# Shaping a minibinder against a hydrogenase formation chaperone

The target is a bacterial hydrogenase formation chaperone of the HypC/HybG/HupF family. Its site combines the N-terminal segment, a largely hydrophobic patch of strands and a neighbouring helical region.

Target sequence: MCLAIPAKIAQLDGDGMATVDILGVTRSVSIDLTPQAGVGDFVLVHAGFAIEVVDPDYAQETIDLIKEFPDLAGDELPAATA

Starting binder: SEEVKEIAREAVREVLGSGSPTDPREAVAQVREYIEERVPDDPELRRRAIRLATSVVLTIFFLRAERQ

The two are predicted to dock like this:
């Protein structure tokens, strides 16, 4: 089973690398498989690679539902401090 | 999609509450089984709820790993 999570591209770092934001946690991922991806796009991340550009509405549904479980996901959610 | 969200919410709460699996693959399997039992006669609703619940579970496990 493919274990992929949605992440937002925060910046392009050159050399096929991008910094993504996963609910306040940043990670460096390769965009070699999704070269069309740009800042602000949502991508599915698996094993350090962006593997697919995804619909922002789908990614936002995931984020919104995670925010309903703050004790399970921790306190670093974008709106968790409210 | 309100119904999709409600089903996914229940599945996530049930599986990741007390006694949560430590392996994200097991947690994904459990939310799938939970939803399949609840939505046997609506394949599209079931598929959308499983996809959303799976996405939520995988992201929660990622965040948990970052805090350890």
């Amino acid at each position: 089973m493919c274990l992929a999570i949605p992440a937002k591209i925060a910046q392009l770092d050159g050399d096929g690398m991008a910094t993504v934001d996963i609910l306040g946690v940043t990670r460096s991922v390769s965009i070699d498989l999704t070269p069309q991806a740009g800042v602000g796009d949502f991508v599915l991340v698996h094993a350090g690679f962006a593997i697919e550009v995804v619909d922002p509405d789908y990614a936002q549904e995931t984020i919104d539902l995670i925010k309903e479980f703050p004790d399970l996901a921790g306190d670093e959610l974008p709106a968790a401090t409210a | 999609s309100e119904e999709v969200k409600e089903i996914a919410r229940e599945a996530v709460r049930e599986v990741l509450g007390s006694g949560s699996p430590t392996d994200p693959r097991e947690a994904v399997a459990q939310v799938r089984e939970y939803i399949e039992e609840r939505v046997p006669d609506d394949p599209e609703l079931r598929r959308r709820a499983i996809r959303l619940a799976t996405s939520v579970v995988l992201t929660i496990f990622f965040l948990r790993a970052e805090r350890q």

The binder has 68 residues and three helices, with helix 3 supplying most of the interface. All structures and binding changes here are computed predictions, not measurements.

Each round compares a variant with the reference, the best design so far. Substitutions carry forward only when a variant becomes the new reference. Residues belong to the binder unless marked as the target's.

## Helix 3 and its neighbours

Does S55I/R67A show enhanced affinity over the starting design? No, predicted affinity is comparable. I55 gives up serine's hydrogen bonds to target Y58 and T62 but packs against both, and against target P6. A67 loses the salt bridge to target E76. Added packing may offset the lost polar contacts, though the two substitutions cannot be judged separately.

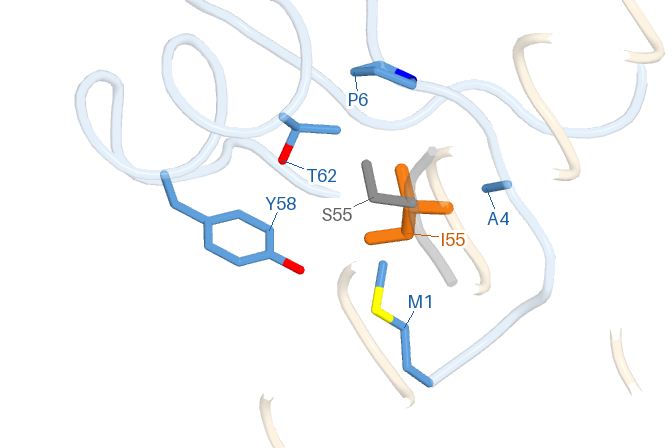
S55I near target P6, Y58 and T62, with the old side chain gray, the new one orange and target residues blue. The close-ups each come from a single predicted structure, whose polar contacts are dashed; the description keeps to bonds found in a majority of the models.

If we swap in R25Y, does the binder hold on any differently? Not really; the modelled hold is about the same. On helix 2, tyrosine rests against target L3 as arginine does, suggesting that either a ring or arginine's carbon chain can cover this leucine.

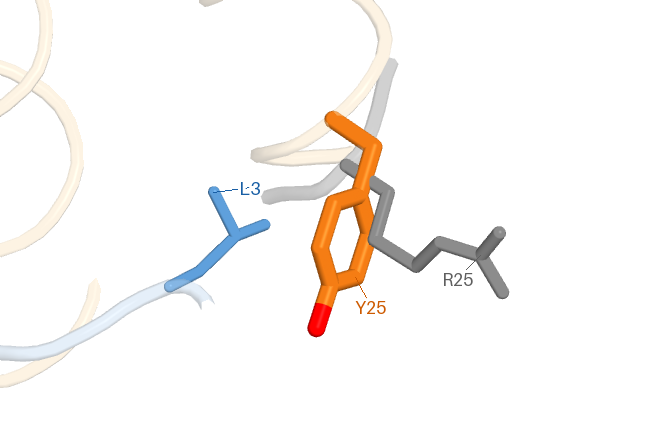
R25Y beside target L3.

Would P24F/V56L/I60M help or hurt the interaction? It is predicted to hurt. F24 on helix 2 gains contact with target L3, and L56 keeps valine's partners. M60, however, trades target I66, L72 and A73 for target F69, while S55 loses its hydrogen bond to target T62. The longer side chains may seat helix 3 less well.

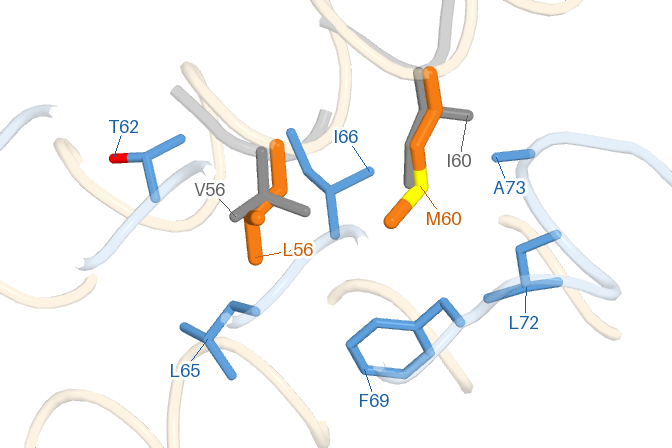
V56L/I60M against target T62, L65, I66, F69, L72 and A73.

Does L63F enhance affinity over the reference? No, computed affinity is diminished. Phenylalanine keeps leucine's contacts with target L23, V25 and A73 and adds target I22 and L77. Elsewhere on helix 3, S55, I60 and E66 each lose an interaction, so fitting the ring may come at their expense.

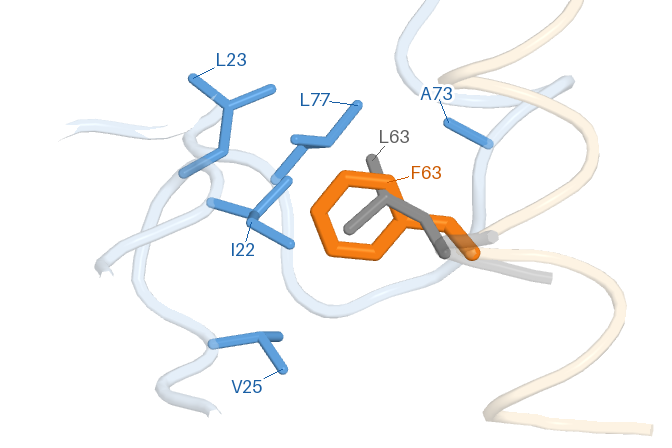
L63F among target I22, L23, V25, A73 and L77.

With V56Y/T59W/R67N, does the binder's hold change? Yes, it is predicted to weaken greatly. The variant cannot be placed reliably, so its contacts are unknown. In the reference, V56 and T59 both lie against target I66, and large aromatic rings plausibly overcrowd that space.

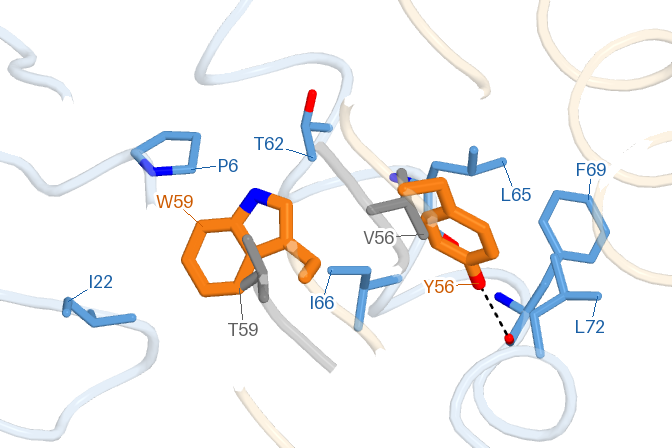
V56Y/T59W with target P6, I22, T62, L65 and I66.

Would T59A help or hurt? Hurt, the model predicts. Alanine still touches target I66, but S55 and V56 both lose contact with target T62. Threonine's branched side chain may help position the middle of helix 3.

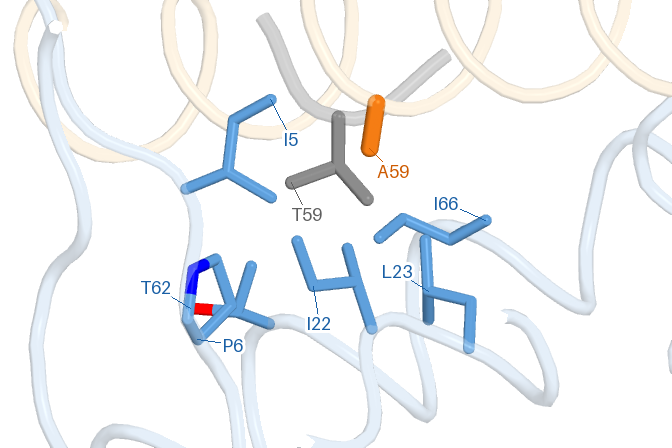
T59A near target I5, P6, T62 and I66.

Does S1D/I60P bind more tightly than the reference? No, predicted binding is weaker. Position 1 only grazes target E61 in either form. P60 keeps target L72 but loses target I66 and A73. Proline also lacks the backbone NH needed for helical hydrogen bonding, making it the likelier cause.

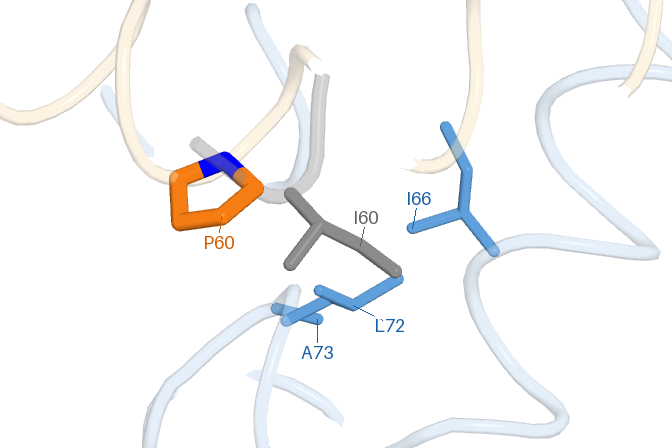
I60P beside target I66, L72 and A73.

If we swap in F62V, is the grip any different? Yes, the modelled binder loses hold. Phenylalanine spans target I5, I22, V25 and R27, whereas valine reaches only the first. This strand surface appears to need a broad side chain.

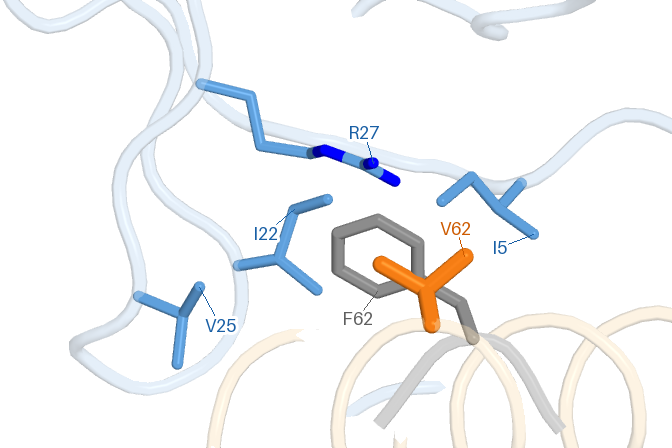
F62V facing target I5, I22, V25 and R27.

## The target's helical region and N-terminal segment

Would L52Q/S55L help or hurt the interaction? It is predicted to help, and becomes the reference. Early in helix 3, Q52 hydrogen-bonds to target E61 and T62, where leucine only packs. L55 replaces serine's hydrogen bonds with packing against target Y58 and T62. Exchanging the polar and hydrophobic roles may match this target helix better, though neither substitution is tested alone.

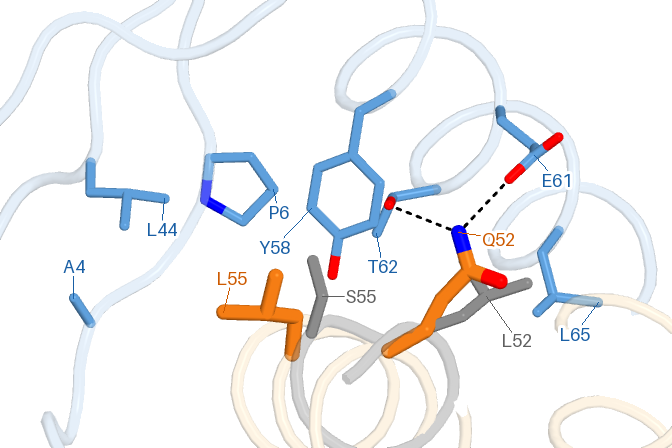
L52Q/S55L near target L44, Y58, E61, T62 and L65.

Does Q52K/V56Y show enhanced affinity over this reference? No, predicted affinity is greatly diminished, and no trustworthy bound arrangement emerges. Lysine cannot accept hydrogen bonds as glutamine can. Both variants containing Y56 fare very poorly, which suggests, without proving, that tyrosine is too large for valine's place against target L65 and I66.

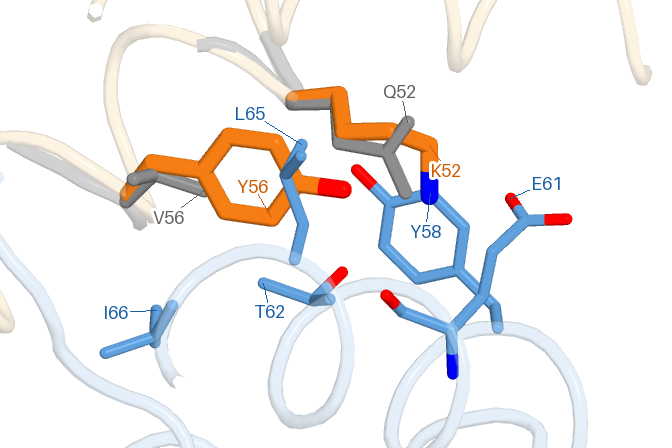
Q52K/V56Y laid onto the reference's pose, with target Y58, E61, T62, L65 and I66.

Does V12M/R51A/L58N change how well the binder holds on? Not really, according to the prediction. M12 on helix 1 keeps contact with target F69, while A51 largely withdraws from target Y58. N58 stays against target L3 and adds a hydrogen bond to the backbone of target A4. The effects may cancel, or each may be small.

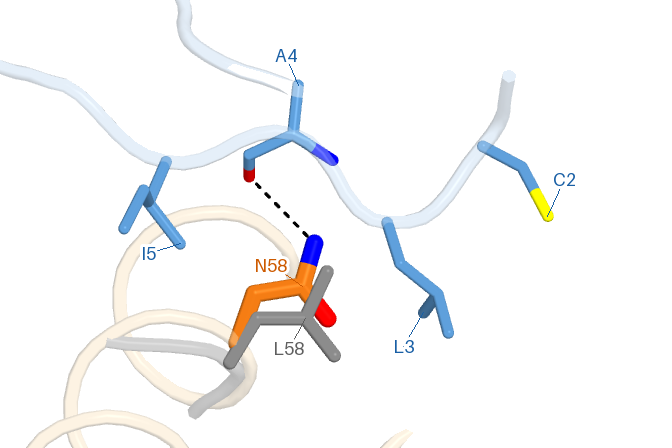
L58N beside target C2, L3, A4 and I5.

Would R9F/L58E/I60A help or hurt? Hurt, by a large predicted margin. F9 packs along target L65, E68 and F69 but cannot keep arginine's salt bridge to that glutamate. E58 puts a charge beside hydrophobic target L3, and A60 loses target A73. Any of these could contribute.

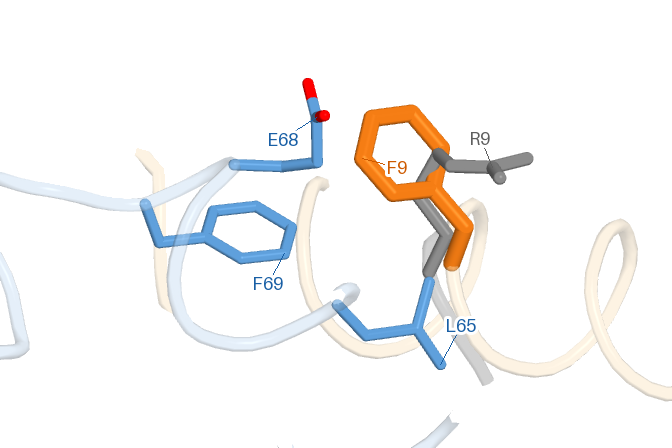
R9F against target L65, E68 and F69.

Does L58T enhance affinity? Yes, computed affinity is enhanced, and this variant becomes the reference. Leucine contacts only target L3, while threonine also meets target A4 and I5. L55 gains target A4 and I60 gains target F69, suggesting that the shorter, branched side chain lets helix 3 settle more closely.

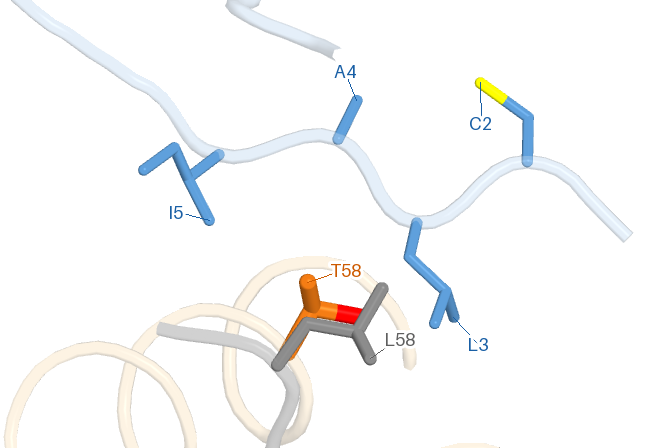
L58T beside target C2, L3, A4 and I5.

## The central interface and its rim

If we swap in E37R, does the binder hold on differently? Not really; the expected hold is much as before. Neither side chain at this helix 2 position makes lasting contact with the target, which probably explains why reversing the charge matters little.

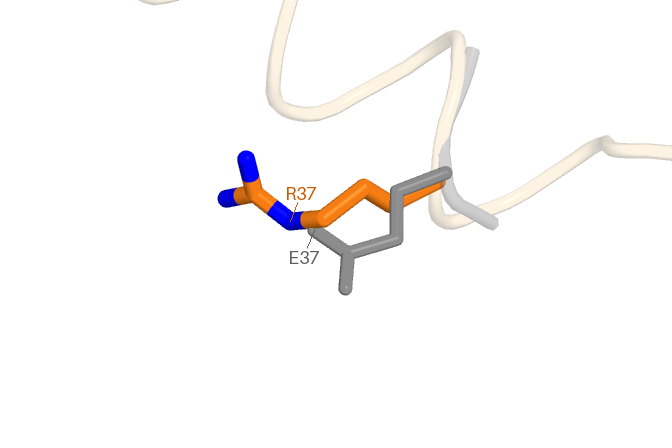
E37R, with no target residue close enough to draw.

Would Q52Y/L55V/F62W help or hurt the interaction? It is predicted to hurt badly. Y52 keeps the hydrogen bond to target E61 but not to target T62. V55 gains target P6 while losing target A4, L44 and Y58. W62 still covers the strand patch, so the contact losses point toward positions 52 and 55, without clearing tryptophan.

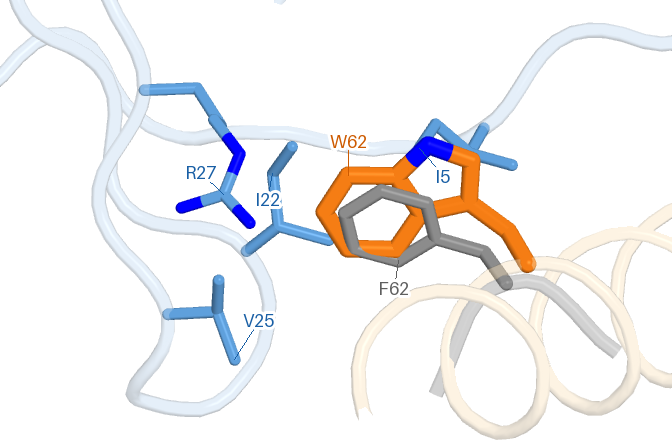
F62W over target I5, I22, V25 and R27.

Does K5R/T58S/E66Q improve affinity over the reference? No, modelled affinity is diminished. R5 only brushes target E61, which lysine packs against. S58, lacking threonine's methyl group, loses target A4 and I5. Q66 replaces the salt bridge to target R27 with a hydrogen bond. Lost packing and lost charge pairing may both matter.

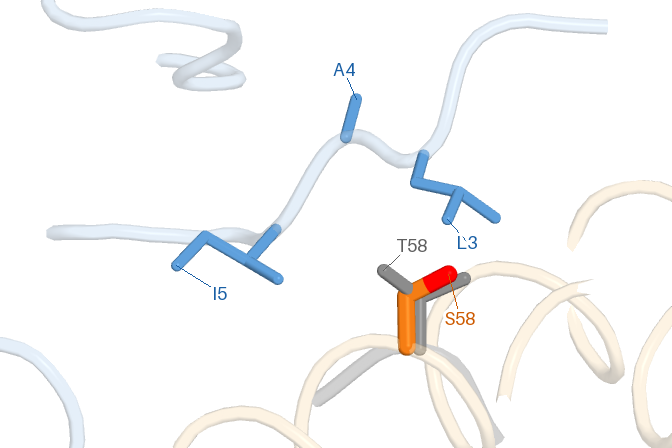
T58S next to target L3, A4 and I5.

With L55S/R64A, is the hold any different? Yes, it loosens in the prediction. Serine scarcely reaches the pocket that leucine fills among target A4, L44, Y58 and T62. A64 cannot make arginine's hydrogen bond to the backbone of target L72. Either loss could explain the decline.

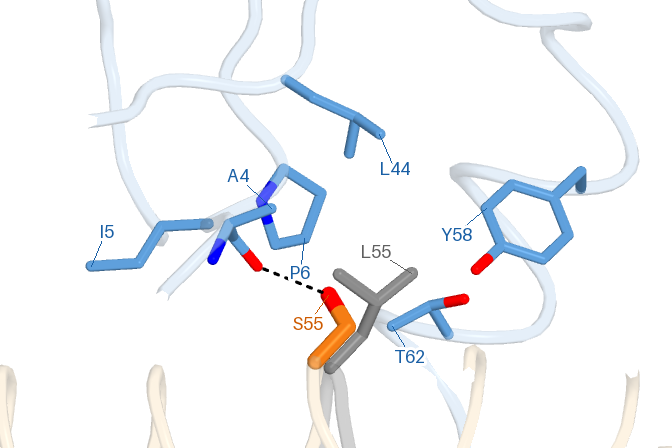
L55S among target A4, P6, L44, Y58 and T62.

Would R13Y/L55R/I60L help or hurt? Hurt severely, the model predicts. Y13 packs against target F69 and L60 adds target I66. R55, though, loses target A4 and T62, and nearby R51 loses a salt bridge to target E52. A charge in the largely hydrophobic pocket is a plausible cause, but it is not isolated here.

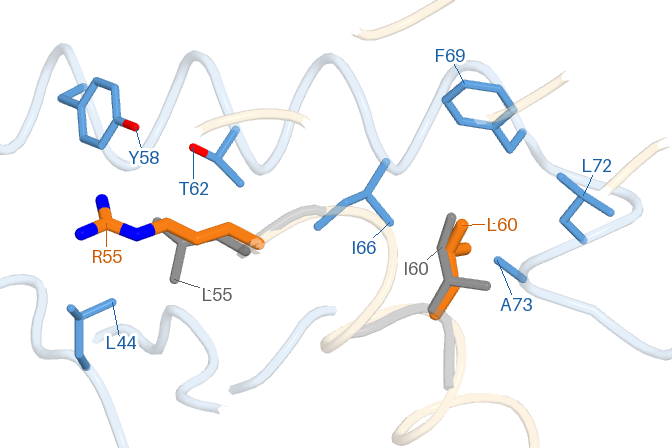
L55R/I60L with target L44, Y58, T62, I66, F69 and L72.

Does A8I/E37R/R67A show enhanced affinity? Yes, predicted affinity is enhanced, and all three substitutions carry forward. On helix 1, I8 packs against target L65, which alanine hardly reaches, and R13 gains a salt bridge to target D71. R37 stays clear of the target, while A67 gives up target G74. Since E37R alone and R67A alongside S55I change little, A8I is the likeliest contributor, though it is never tested alone.

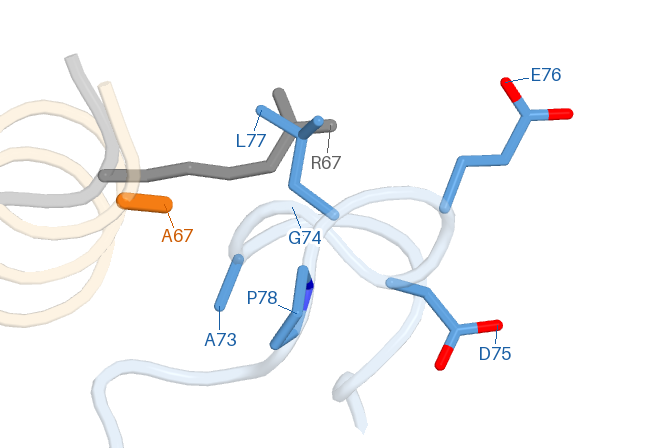
R67A near target A73, G74, D75 and E76.

## The whole interface

The best design carries A8I/E37R/L52Q/S55L/L58T/R67A. It is predicted to bind far better than the starting design, and its interface is modelled with confidence.

Final binder: SEEVKEIIREAVREVLGSGSPTDPREAVAQVREYIERRVPDDPELRRRAIRQATLVVTTIFFLRAEAQ

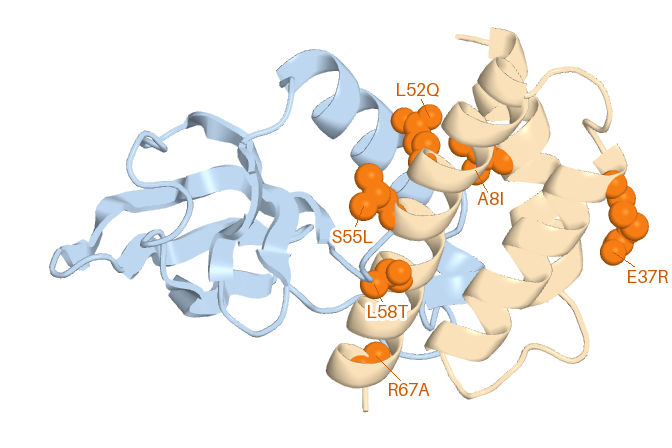
The final complex, with the target pale blue, the binder pale orange and side chains that differ from the start as orange spheres.

The predictions favor a closely fitted helix 3. Against the target's helical region, they prefer a hydrogen-bonding glutamine at 52 paired with a hydrophobic leucine at 55, supported by branched V56, T59 and I60. Threonine at 58 suits the target's N-terminal segment, while aromatic F62 and aliphatic L63 cover its strand patch. Helix 1 extends the hydrophobic surface, with I8 on target L65 and V12 on target F69.

Around this core, the favored design pairs R9, R13, R51 and E66 with target E68, D71, E52 and R27 respectively, and R64 with the backbone of target L72. The individual worth of these links is untested. Positions 25, 37 and 67 appear more tolerant.

The predictions argue most directly against shrinking T59 or F62 and against enlarging L63 to phenylalanine. Combined substitutions also suggest avoiding large rings at 56 and 59, charges at 55 and 58, and replacement of I60, whether by proline or by other hydrophobic residues. A side chain that reaches more of the target is not necessarily favored, because its neighbours must still fit.